# Recognition of an ESAT-6-like protein by a helical minibinder

The helices of the ESAT-6-like protein from Butyrivibrio carry aliphatic and aromatic side chains interspersed with charged ones. A binder for such a surface must cover the nonpolar groups closely without stripping water from polar groups it cannot pair.

Target sequence: MGTKIMVDTEKIESVKRQIEEYQRAYQGAYHRLYEIDEELNNTWKGVDSDKFSGQLKEFRGDFDDLDANITSYITFLNSAKKAYDAAQDDITTEAGKLTTDY

Starting binder, 86 residues: MKKKKKKKYTKKELKDLYIDLWRDIEKEIIKILPGPKSAREIFGEDTDDNDPTDKVIDEMYDDLEYWYEYFKEGPKELEEFLKSLQ

Computed backbone of the complex, before any changes:
């Protein structure tokens, strides 16, 4: 029997909240990058500007992919918290059953 | 919406601002990494190398570090590309 069954799930929740905060900051940062690209296209026209915007659009997929991975990590941390909560509830329930006279 | 007044920029100012903004993105990615780097740093003595949950947590932080290393080169590559356009 591992000691994980007695884990304080608030530590999992704390890690999740921290990652959520970083995700929001990360999203804001790369969205601002593409907002500036719109200003660039309005101000700087020509083949060089088009090449620059094309390169940036290729990176957009990578930024989006990391954002999706972070969402998956948050979802996993929620699932892990629920699994530990459920395991502790099961132990309490089984202990109650053992005290019944049958 | 933003409340800041729209500002006119020269081409050079926009390029410089863009490189600086990309470096800001690198800084935000690095912030994801300064927390715990493993299940052991989160749970301490409660970790078990054979626990599937601890393994997934460790894999999560390994993946975040991989993405940081991947994006760390992005500003340099883009900066070199911008120089090639001059």
């Amino acid at each position: 029997m591992g000691t994980k069954i007695m884990v304080d799930t608030e530590k999992i929740e704390s890690v999740k909240r921290q990652i959520e905060e970083y995700q929001r900051a990360y999203q804001g940062a790369y969205h601002r990058l593409y907002e500036i690209d719109e200003e660039l296209n309005n101000t700087w026209k020509g083949v060089d500007s088009d090449k620059f915007s094309g390169q940036l659009k290729e990176f957009r997929g990578d930024f989006d992919d990391l954002d999706a991975n972070i969402t998956s990590y948050i979802t996993f941390l929620n699932s892990a918290k629920k699994a530990y909560d459920a395991a502790q509830d099961d132990i309490t329930t089984e202990a109650g059953k053992l005290t019944t006279d049958y | 919406m933003k409340k800041k007044k729209k500002k006119k920029y020269t081409k050079k100012e926009l390029k410089d601002l863009y490189i600086d903004l990309w470096r800001d993105i690198e800084k935000e990615i690095i912030k994801i990494l300064p927390g715990p780097k493993s299940a052991r740093e989160i749970f301490g003595e409660d970790t078990d190398d054979n626990d599937p949950t601890d393994k997934v947590i460790d894999e999560m932080y390994d993946d975040l570090e991989y993405w940081y290393e991947y994006f760390k080169e992005g500003p340099k590559e883009l900066e070199e590309f911008l120089k090639s356009l001059q």

All structures and binding changes here come from computational prediction, not laboratory measurement. The starting binder has no reliably placed pose on the target. Each variant is made from, and compared with, the best design so far, called the template.

1. Binding under Y18E+I29M is predicted to be impaired. The changes put a carboxylate in place of an aromatic ring and a flexible chain in place of a branched one, both in the binder's first helix. Neither design settles into a dependable pose, so contacts cannot explain the difference. The template stands.

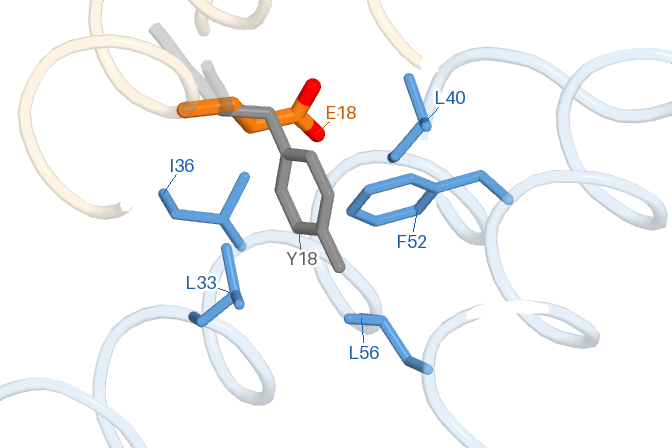
Y18E near target Leu33, Ile36, Leu40, Phe52 and Leu56, with the old side chain gray, the new one orange and target residues blue. Each close-up shows one of several predicted models, with close polar atoms joined by dashes; the text goes by what most predictions agree on, which may be fewer bonds.

2. Relative to the template, P36M+S38E is predicted to bind far better. A defined pose appears, with binder Met36 against target Ile19 and Tyr73. Binder Glu38 lies along target Lys11 and Val15 and forms a salt bridge with the lysine. Removing a proline may also regularize the first helix, though the contributions cannot be separated. This variant becomes the template.

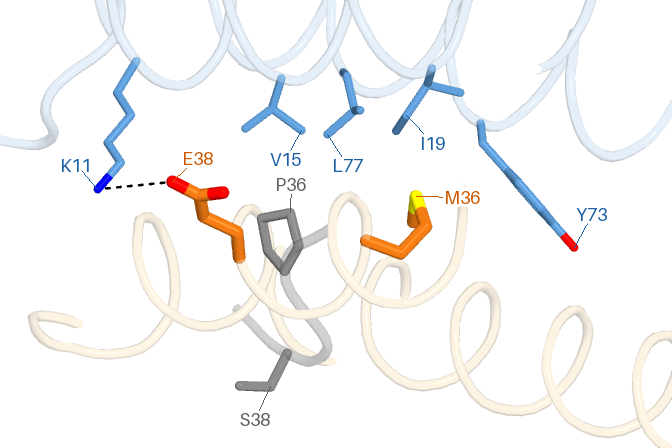
P36M+S38E with target Lys11, Val15, Ile19, Tyr73 and Leu77, the old binder overlaid on the new pose.

3. The M1L+D46S variant is expected to engage the target more strongly than the template. Binder position 1 has no persistent contact as either residue. In a binder loop, Asp46 rests on target Lys4 and Ile5, with a backbone hydrogen bond to Lys4, whereas Ser46 only grazes target residues 4 to 7. These contacts do not account for the gain. Both changes are carried forward.

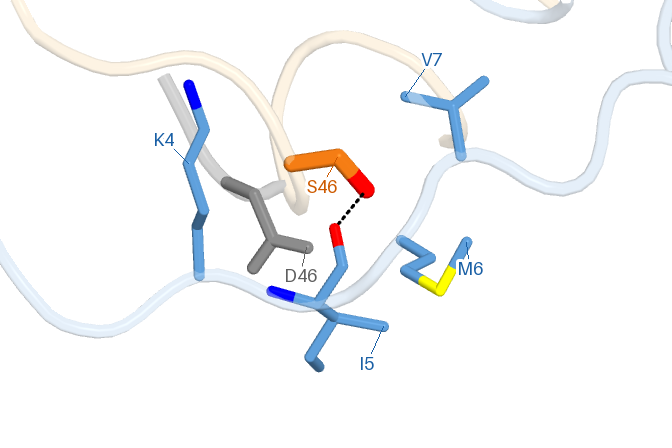
D46S beside target Lys4, Ile5, Met6 and Val7.

4. For K7D+I42Y, the computed effect on binding is strongly unfavorable. Binder Lys7 brushes target Glu39, and Asp7 loses that touch. Tyr42 keeps the contact of binder Ile42 with target Lys11 and hydrogen-bonds to the backbone of target Asp8, but leaves Ile12. Binder Ile32 and Glu38 also lose target Ile70 and Val15, respectively. The new bond apparently does not repay the lost nonpolar packing, and the pair is dropped.

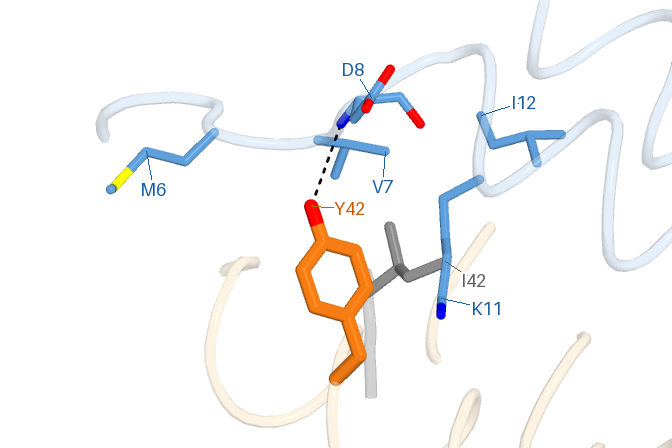
I42Y with target Met6, Val7, Asp8, Lys11 and Ile12.

5. Y18T+D63A is a large predicted loss for binding. Binder Tyr18 lies among target Leu33, Ile36, Phe52 and Leu56 and hydrogen-bonds to the backbone of Asp37; the shorter threonine reaches only Leu33 and Phe52. On the second helix, Ala63 cannot make the hydrogen bonds that binder Asp63 forms with target Asn69 and Tyr73. Either loss could matter, and contacts gained elsewhere do not compensate. Neither change is kept.

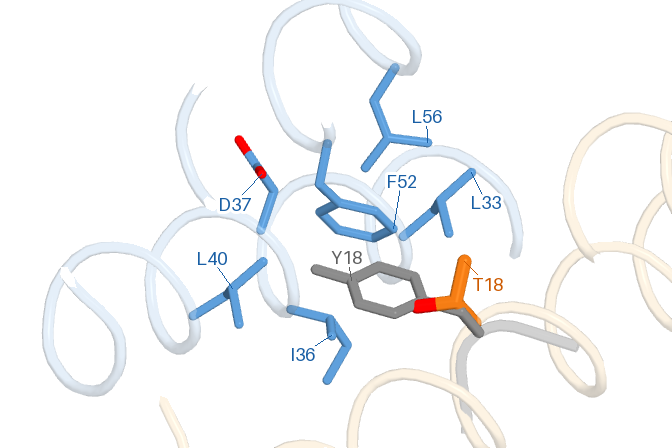
Y18T among target Leu33, Ile36, Asp37, Leu40, Phe52 and Leu56.

6. Binding under Y18W+D48E is modelled as impaired. Binder Trp18 retains the tyrosine's nonpolar partners but, lacking its hydroxyl, loses the bond to the backbone of target Asp37. Binder Glu48 gives up the faint contact of Asp48 with target Lys4. Together with the threonine result, this suggests that position 18 needs both a ring and a well-placed polar tip. The template is unchanged.

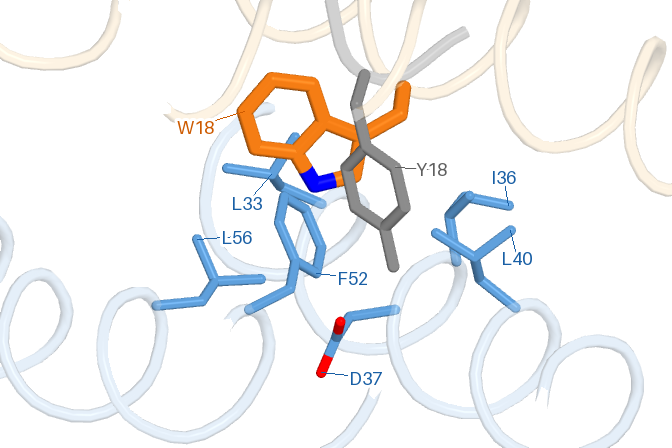
Y18W among target Leu33, Ile36, Asp37, Leu40, Phe52 and Leu56.

7. Relative to the template, Y9K+S46Y is predicted to bind about the same. Binder Lys9 turns a packing contact with target Glu39 into a salt bridge, and binder Tyr46 settles against target Ile5 and Val7. Neighboring binder Thr47 gains target Tyr84. These additions come from loops, where mobility and exposure to water may limit their worth. The variant is not adopted.

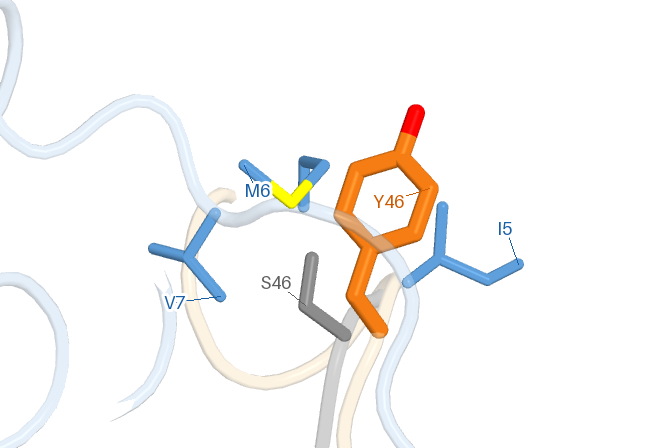
S46Y beside target Ile5, Met6 and Val7.

8. The L14M+E38W variant is expected to engage the target much less strongly than the template. Binder Met14 keeps the leucine's contact with target Leu40 and adds Trp44. Binder Trp38 covers target Lys11, Ile12 and Val15 but forfeits the salt bridge. Other contacts shift, with binder Ile32 leaving target Ile19. The lost charge pair is a plausible cause, as is crowding by the indole. Both changes are discarded.

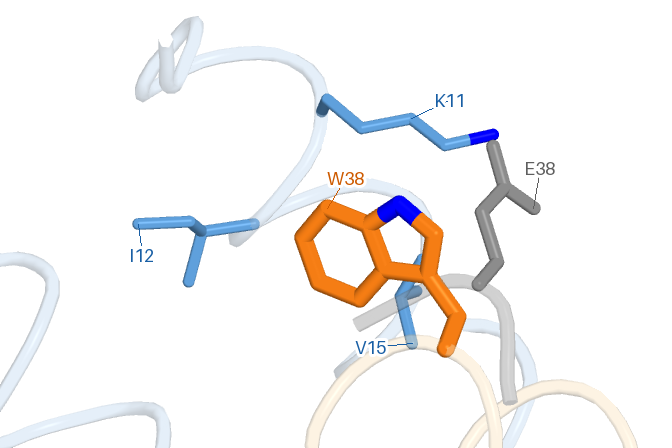
E38W against target Lys11, Ile12 and Val15.

9. For Y9H+M36E, the computed effect on binding is strongly unfavorable. The complex no longer has a reliable pose. In the template, binder Tyr9 touches target Glu39 and binder Met36 touches target Ile19. Because position 9 accepts lysine in variant 7, suspicion falls on Glu36, which would bring a charge to a nonpolar patch. The template remains.

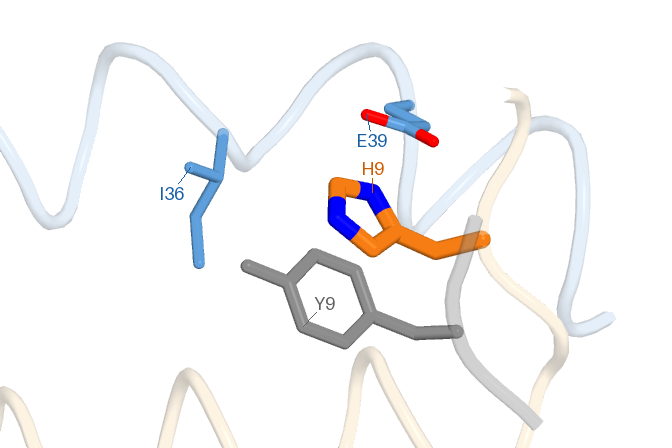
Y9H near target Ile36 and Glu39.

10. Y9Q+W67G is a large predicted loss for binding. Binder Gln9 loses contact with target Glu39. Binder Trp67 spans target Asp62, Asp65 and Leu66, and glycine leaves that surface bare, while nearby binder Asp63 loses its bond to target Tyr73. Glycine also favors helices poorly, so position 67 is the likelier source of harm. The pair is set aside.

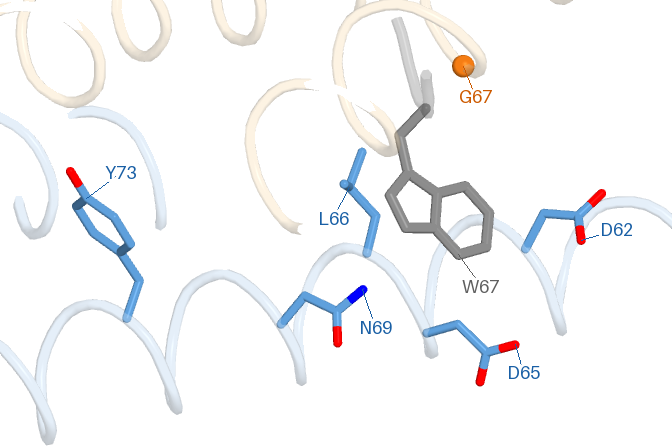
W67G with target Asp62, Asp65, Leu66, Asn69 and Tyr73.

11. Binding under E28H+A39K is predicted to be severely impaired. No dependable pose survives. In the template's first helix, Glu28 rests on target Ala25 and Tyr26, and Ala39 lightly touches target Ile12, Val15 and Leu77. A long, charged lysine may not fit that nonpolar space, although the histidine cannot be cleared. Neither change is retained.

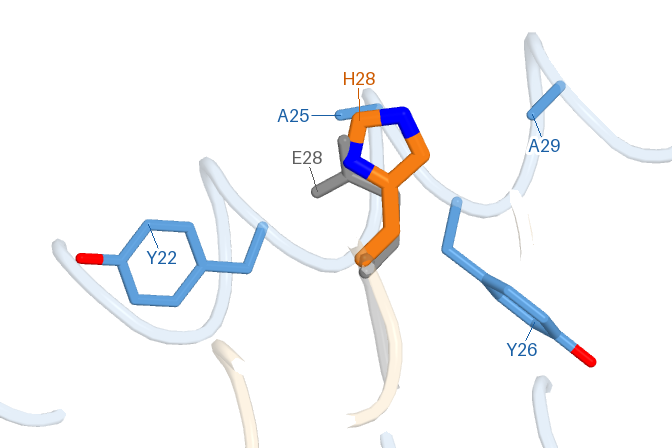
E28H near target Tyr22, Ala25, Tyr26 and Ala29.

12. Relative to the template, L64I+F81L is predicted to bind better. Binder Ile64 meets target Tyr73 as the leucine does. Binder Leu81 keeps the phenylalanine's contacts with target Lys51 and Phe52 while trading Asp48 for Gln55. Elsewhere, binder Ile57 gains target Leu77 and binder Phe71 gains target Phe59. The two changes together may seat the second helix more closely. This variant becomes the template.

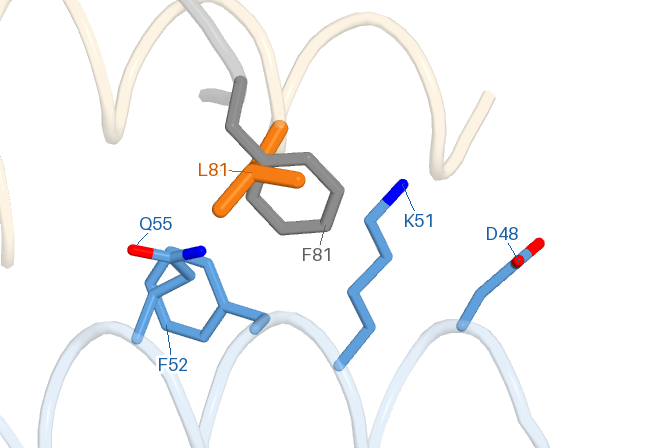
F81L with target Asp48, Lys51, Phe52 and Gln55.

13. The Y70K+G74R variant is expected to engage the target much less strongly than the template. Binder Tyr70 both covers target Phe59 and hydrogen-bonds to Asp62; Lys70 offers only a salt bridge to Asp62. Binder Gly74 lies just within reach of target Phe59, and arginine finds no steady partner there. A charge pair seems a poor substitute for aromatic packing, though the arginine's bulk may contribute. The template stays.

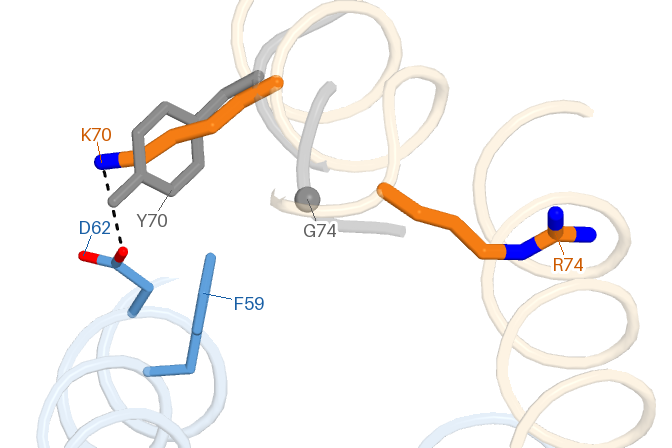
Y70K+G74R opposite target Phe59 and Asp62.

14. For W67F+F71Y, the computed effect on binding is strongly unfavorable. Binder Phe67 keeps target Asp62 and Leu66 but loses Asp65. Binder Phe71 nestles among target Phe59, Asp62, Phe63 and Leu66, whereas Tyr71 retains only Phe63, perhaps because its hydroxyl is hard to bury. Distant binder Ile32 and Met36 also leave target Ile19. The changes are not kept.

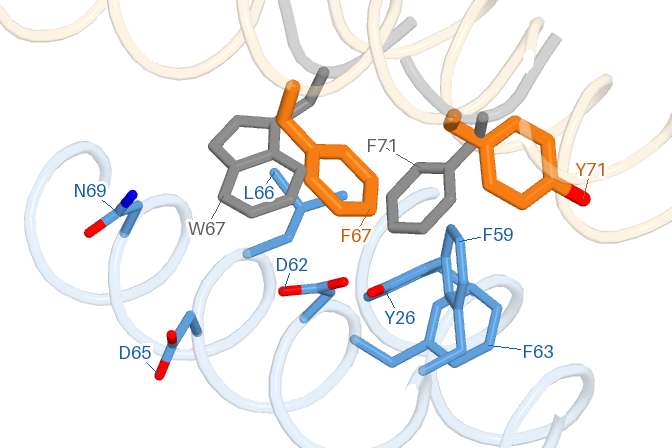
W67F+F71Y with target Tyr26, Phe59, Asp62, Phe63, Asp65, Leu66 and Asn69.

15. E28A+W67F is a predicted loss for binding. Binder Ala28 preserves the glutamate's contacts with target Ala25 and Tyr26. Binder Phe67 again loses target Asp65, this time gaining Phe63, and binder Ile32 parts from target Ile19 and Ile70. The smaller ring at 67 is the more evident suspect, but it is not tested alone. The template is retained.

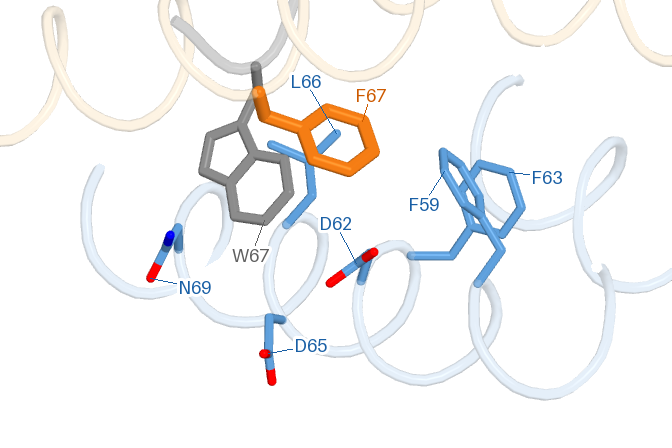
W67F with target Phe59, Asp62, Phe63, Asp65, Leu66 and Asn69.

16. Binding under K15M+W67F is modelled as severely impaired. Binder Met15 reaches target Trp44, where lysine has no lasting contact. Binder Phe67, however, holds only target Leu66, and binder Asp63 loses its bond to target Asn69. Every variant with Phe67 fares worse and separates binder Ile57 from target Leu77, suggesting that the broad indole helps position the second helix. This pair is also dropped.

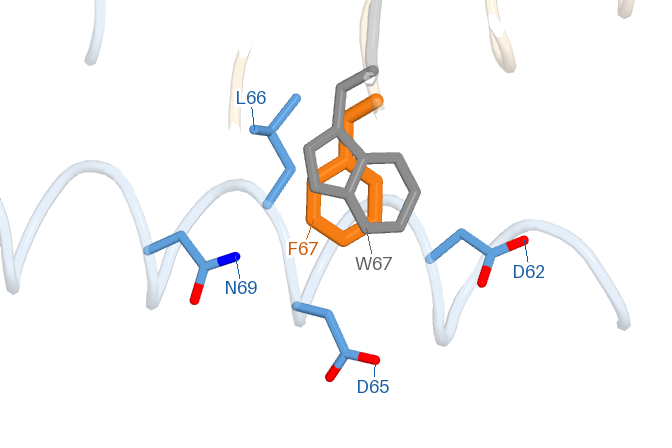
W67F with target Asp62, Asp65, Leu66 and Asn69.

The best design is variant 12, carrying M1L+P36M+S38E+D46S+L64I+F81L. It has a confidently modelled interface and is predicted to bind far better than the starting binder.

Final binder: LKKKKKKKYTKKELKDLYIDLWRDIEKEIIKILPGMKEAREIFGESTDDNDPTDKVIDEMYDDIEYWYEYFKEGPKELEELLKSLQ

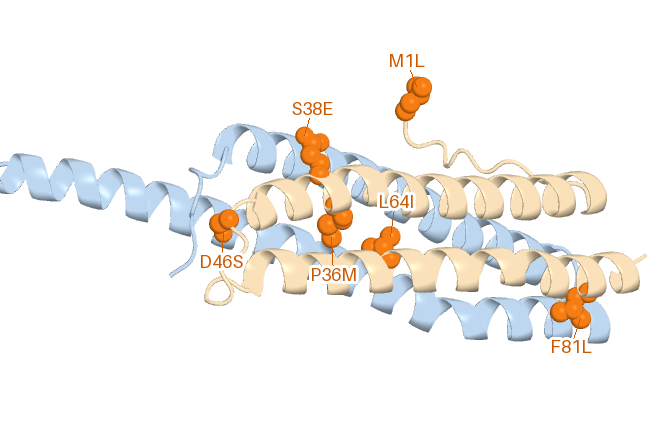
The final complex, with the target pale blue, the binder pale orange and side chains that differ from the start as orange spheres.

The predictions favor two binder helices that cover the target's nonpolar residues and pair with the polar groups alongside. On the first helix, they favor tyrosine at 18 for the patch around target Leu33 and Phe52, methionine at 36 for target Ile19 and Tyr73, glutamate at 38 for target Lys11, a small residue at 39, and isoleucine at 42 for target Ile12. On the second, they favor aspartate at 63 for target Asn69 and Tyr73, aromatic rings at Trp67, Tyr70 and Phe71 across target Phe59 to Leu66, and the aliphatic pair Ile64 and Leu81.

Since changes come in pairs, these preferences are inferences. The predictions weigh against charges facing nonpolar patches, smaller side chains at binder 18 and 67, and polar contacts bought at the expense of packing. Extra loop contacts bring no evident benefit.